# Substitutions in a minibinder against a VapC ribonuclease

The binder covered a mixed surface on a VapC toxin family PIN domain ribonuclease from Cytophagia: a loop near the N-terminus, part of a helix, and strands and loops that included the C-terminal stretch. Hydrophobic side chains lay alongside acidic ones and accessible backbone groups, and the starting minibinder met them with helices 3 and 4.

Target sequence: MSARFEINGVELVVDTNVLINLAEGKPGLDQYVNGNRLYVSSITEIELLGWYKITKEQVAFFTLLLSDCKIVGLKSEVKKLAIGLKQKQKVRLPDAIIAATSLYLDLPLVTYDSGFEKIKNENLILLS

Starting binder sequence: PEEKLRKYTDLFIAAIEDPEDKEIFGARIKKIAEMVLAGAPLQEVNAAFGKIYNNLDMSPKVLHHYNKVVIYAIKYLVEYERSQ

All structures and binding outcomes were computational predictions, with nothing measured. Each trial altered the baseline, meaning the best design up to that point.

## Trial 1: K to H at position 75

Binder K75, in helix 4, hydrogen-bonded to the backbone of target E122. With histidine there, the design was expected to be a weaker binder, and the baseline stood. H75 bonded to the backbone of target L124 and lay against I125, which apparently did not make up for losing lysine's reach or charge.

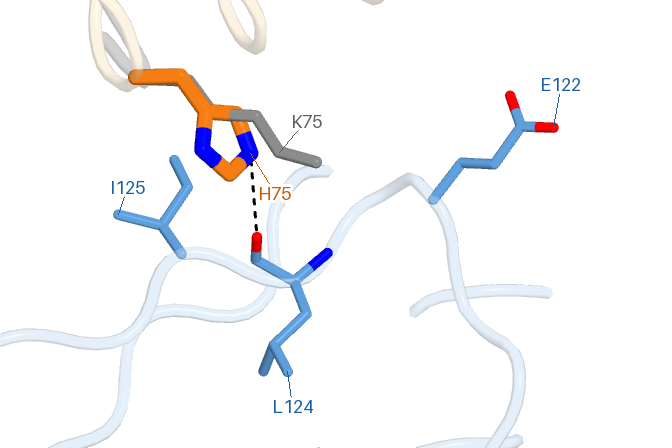
K to H at position 75 near target E122, L124 and I125, with the old side chain gray, the new one orange and target residues blue. Dashes in these pictures mark polar contacts in a single prediction; only those that persist from model to model count as bonds in the text.

## Trial 2: L to R at position 42, Y to W at 66, V to P at 78

Binder L42, in helix 3, rested on target Q31 and Y32. In helix 4, Y66 hydrogen-bonded to the backbone of target G9, and V78 touched target Y32. The variant was expected to be a much weaker binder and was dropped. It could not be placed reliably on the target. Proline may have disrupted helix 4, though the three effects were inseparable.

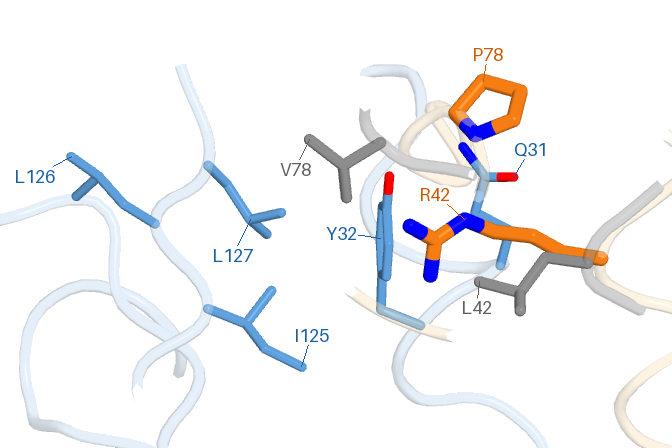
L to R at position 42 and V to P at 78, overlaid on the baseline pose near target Q31, Y32 and I125.

## Trial 3: I to T at position 71

Binder I71, in helix 4, sat against target P108 and N123. The threonine variant was expected to be a stronger binder and became the baseline. T71 kept only the contact with target N123. A smaller, polar side chain may have suited that polar neighbor, but the contacts alone did not explain the gain.

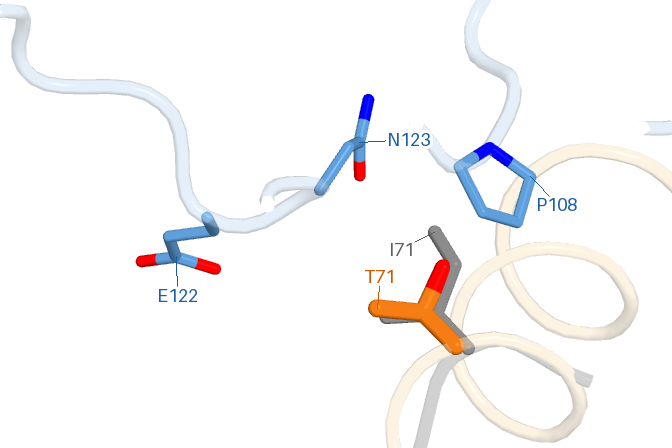
I to T at position 71, with target P108, E122 and N123.

## Trial 4: L to F at position 42, H to D at 64, K to R at 68

Binder L42 touched target Q31 and Y32. In helix 4, H64 hydrogen-bonded to target D106, while K68 formed a salt bridge with target E122 and a hydrogen bond with N123. Expected to be a much weaker binder, this variant was discarded. F42 added target V10, and R68 kept the salt bridge but lost the hydrogen bond. D64 put a negative charge beside target D106, making repulsion a plausible cause, though it was not tested alone.

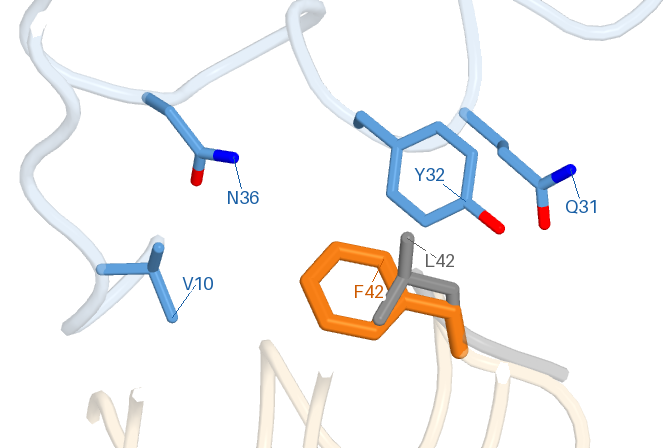
L to F at position 42, with target V10, Q31, Y32 and N36.

## Trial 5: Y to K at position 8, Y to V at 53, Y to K at 72

Binder Y8 (helix 1) and Y72 (helix 4) only grazed target E122. Binder Y53 (helix 3) lay across target R4, I7 and E11, hydrogen-bonding to E11 and, through its backbone, to R4. The result was expected to be a far weaker binder and was not kept. No dependable binding arrangement emerged. Valine may have been too short and nonpolar for position 53, although either lysine could have contributed.

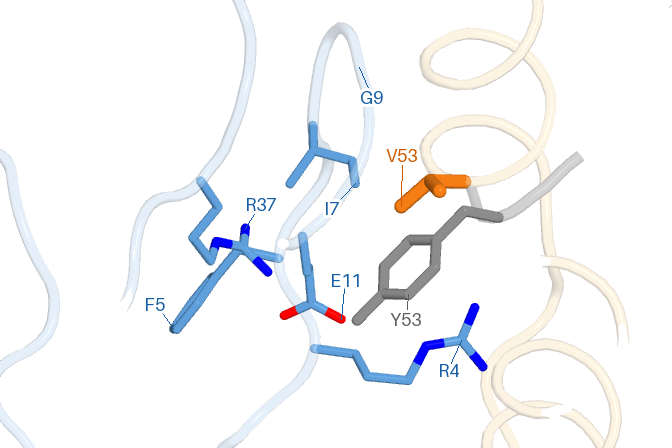
Y to V at position 53, overlaid on the baseline pose near target R4, I7 and E11.

## Trial 6: N to M at position 54

Binder N54, in helix 3, touched target E6 and hydrogen-bonded to the backbone of I7. Methionine was expected to make a weaker binder, so asparagine stayed. M54 spread over target F5, E6 and I7 without that bond, and binder Y53 stopped packing against target E11. The amide's specific bond probably mattered more than broader contact.

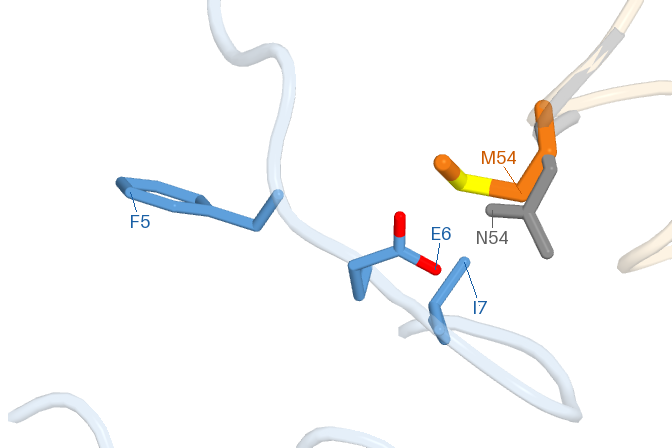
N to M at position 54, with target F5, E6 and I7.

## Trial 7: L to W at position 56, I to W at 74

The backbone of binder loop residue L56 hydrogen-bonded to target R4, and I74, in helix 4, nestled against target Y32 and I125. The double substitution was expected to give a weaker binder and was set aside. W74 additionally reached target V10, L12 and V110, but W56 made no lasting contact, and binder L42 and N54 lost some packing. The added bulk may have shifted the fit.

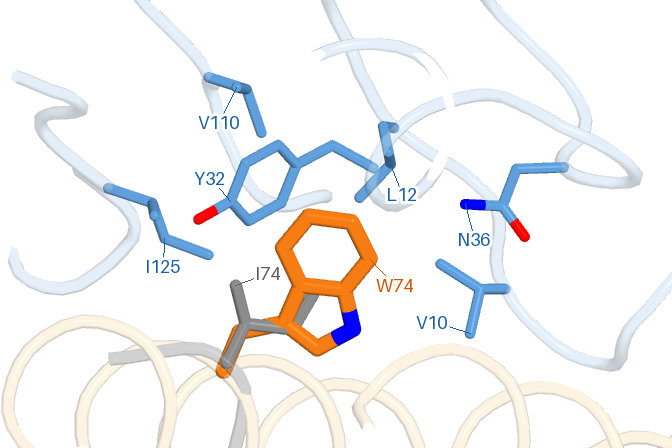
I to W at position 74, with target V10, L12, Y32, V110 and I125.

## Trial 8: Y to Q at position 53

Binder Y53 engaged target R4, I7 and E11. The glutamine variant was expected to be a comparable binder, leaving the baseline unchanged. Q53 lost target R4 but still touched I7 and hydrogen-bonded to E11, suggesting that these interactions mattered more than the aromatic ring.

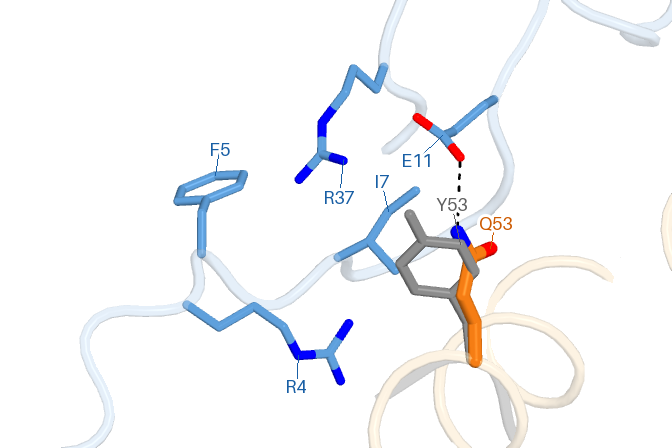
Y to Q at position 53, with target R4, I7 and E11.

## Trial 9: V to E at position 70

Binder V70, in helix 4, made a hydrophobic contact with target V10. With glutamate, the design was expected to be a much weaker binder, and valine was retained. The prediction gave no convincing placement, likely because burying a carboxylate against a nonpolar surface strips away its water without supplying a partner.

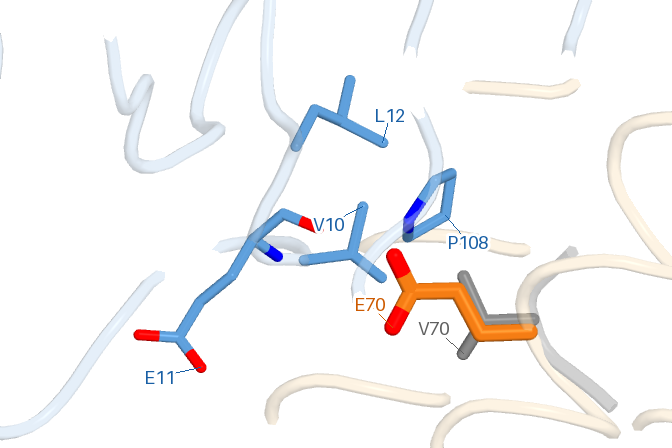
V to E at position 70, with target V10, E11, L12 and P108.

## Trial 10: N to D at position 54, L to T at 63

Binder N54 contacted target E6 and the backbone of I7, whereas L63, in helix 4, had no consistent partner. This variant was expected to be a weaker binder and was dropped. D54 touched target I7 without a hydrogen bond, and T63 remained unengaged. Aspartate lacks asparagine's side-chain donor and may also have been repelled by target E6, though an effect of T63 could not be excluded.

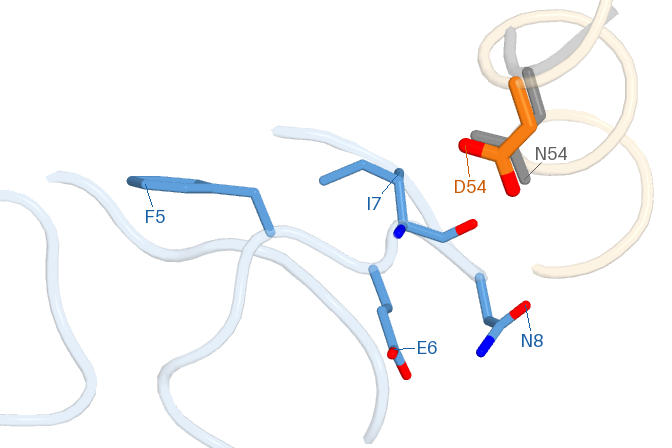
N to D at position 54, with target F5, E6, I7 and N8.

## Trial 11: N to F at position 46, K to E at 61

Binder N46, in helix 3, touched target V10, and K61, in helix 4, had no regular target contact. The pair was expected to make a stronger binder, and both entered the baseline. F46 spanned target V10, Y32 and N36, while E61 stayed unengaged. Binder K75 gained contact with target I125, and binder Q43 lost its packing against target Q31. The ring probably filled a partly hydrophobic patch, although the charge reversal may also have helped.

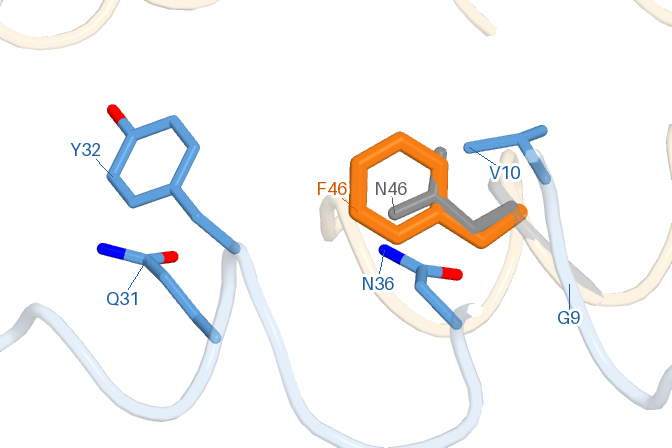
N to F at position 46, with target V10, Y32 and N36.

## Trial 12: Y to R at position 53

Binder Y53 lay against target R4, I7 and E11 and hydrogen-bonded to E11. The arginine variant was expected to be about as strong a binder, so tyrosine stayed. R53 kept target I7 and formed a salt bridge with E11. Its charge close to target R4, and binder L56's lost bond to that residue, may have offset any benefit.

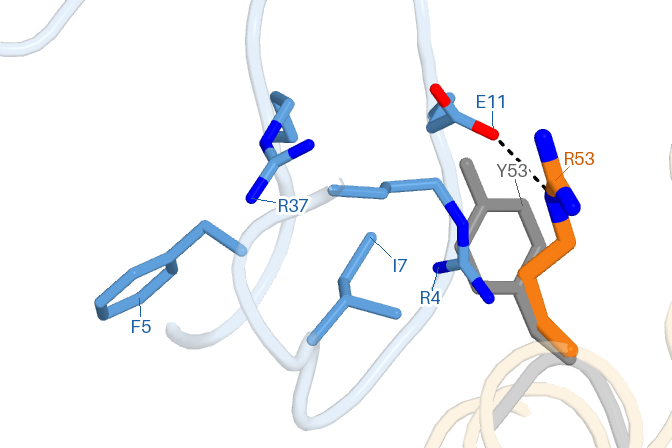
Y to R at position 53, with target R4, I7, E11 and R37.

## Trial 13: F to M at position 46

Binder F46 covered target V10, Y32 and N36. A much weaker binder was expected from methionine, and the baseline held. M46 touched target N8 and V10 but missed Y32 and N36, and contacts shifted elsewhere. This single substitution suggested that the patch called for a broad, rigid ring, beyond simple hydrophobicity.

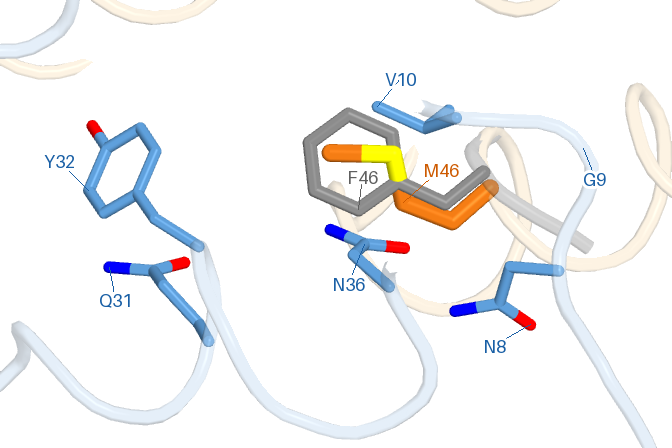
F to M at position 46, with target N8, V10, Y32 and N36.

## Trial 14: H to N at position 64, N to Y at 67, K to V at 75

Along helix 4, binder H64 hydrogen-bonded to target D106, and binder N67 to its backbone. Binder K75 bonded to the backbones of target E122 and L124 and touched I125. The variant was expected to be a far weaker binder and was discarded. Its position on the target was uncertain, perhaps because several polar anchors changed at once.

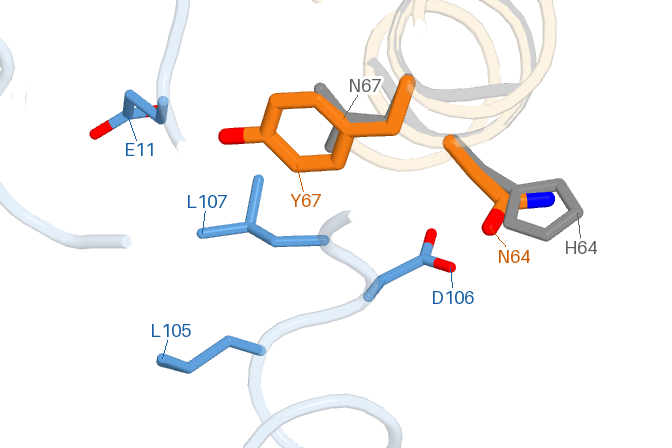
N to Y at position 67 and H to N at 64, overlaid on the baseline pose near target L105, D106 and L107.

## Trial 15: I to V at position 74, R to V at 82

Binder I74 touched target Y32 and I125. Further along helix 4, R82 hydrogen-bonded to target S128 and the backbone of L126. With two valines, the design was expected to be a weaker binder and was not kept. V74 retained both partners, while V82 had no stable contact. Looser packing at 74 or the loss of a long, charged side chain at 82 could have been responsible.

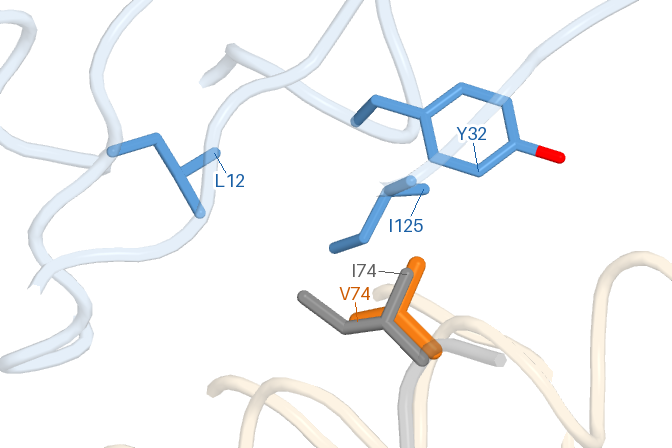
I to V at position 74, with target L12, Y32 and I125.

## Trial 16: D to N at position 18, Y to F at 76, R to K at 82

Binder D18, in a loop, and Y76, in helix 4, had no persistent target contacts, while R82 bonded to target L126 and S128. This design was expected to be a stronger binder and became the baseline. N18 and F76 stayed unengaged, and K82 merely brushed target S128. Binder Q43 gained hydrogen bonds to the backbones of target Q31 and N34, hinting at an indirect improvement in fit that could not be traced to any one substitution.

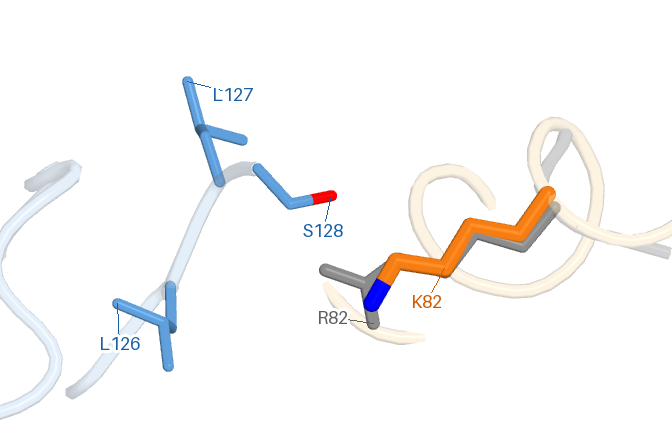
R to K at position 82, with target L126, L127 and S128.

## Trial 17: F to M at position 49

Binder F49, in helix 3, rested on target V10. The methionine variant was expected to be a similarly strong binder, and phenylalanine remained. M49 kept that contact, although binder Y53 and L56 lost their hold on target R4. A flexible hydrophobic side chain apparently sufficed here.

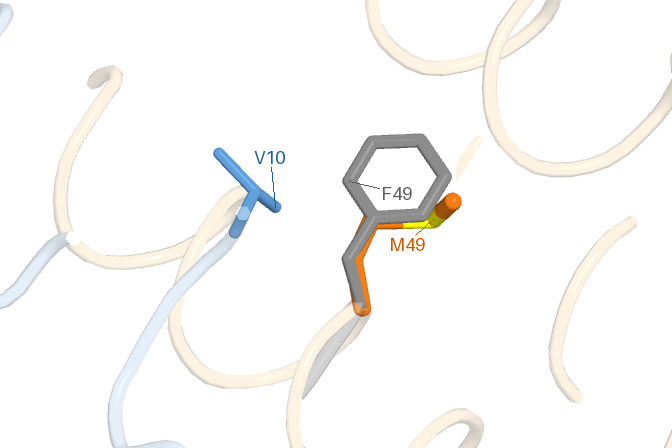
F to M at position 49, with target V10.

## The resulting design and the target's preferences

The best design came from trial 16 and was expected to be a much stronger binder than the start, with a confidently predicted interface. It carried D to N at position 18, N to F at 46, K to E at 61, I to T at 71, Y to F at 76 and R to K at 82.

Final binder sequence: PEEKLRKYTDLFIAAIENPEDKEIFGARIKKIAEMVLAGAPLQEVFAAFGKIYNNLDMSPEVLHHYNKVVTYAIKFLVEYEKSQ

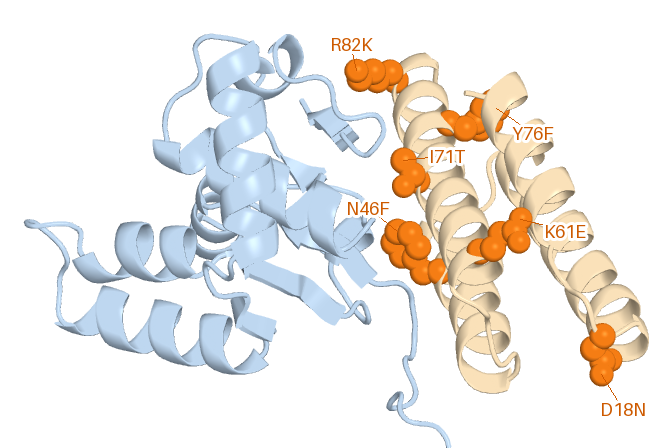
The final complex, with the target pale blue, the binder pale orange and side chains that differ from the start as orange spheres.

The predictions favored hydrophobic cover over target V10, Y32 and I125, supplied by binder L42, F46, F49, V70, I74 and V78. Position 46 did best with an aromatic ring, whereas 49 also accepted methionine.

Around that patch, they favored polar binder residues: threonine at 71, asparagine at 54 and lysine at 75, the latter two bonding to target backbone. Position 53 accepted tyrosine, glutamine or arginine, each touching target I7 and bonding to E11. Binder H64 and N67 paired with target D106, and binder K4, K68 and Y72 with target E122, though none was tested alone.

The predictions disfavored glutamate at binder position 70, methionine at 46 or 54, and histidine at 75. Combined substitutions argued more tentatively against an acid beside target D106, proline within helix 4 and tryptophans at 56 and 74.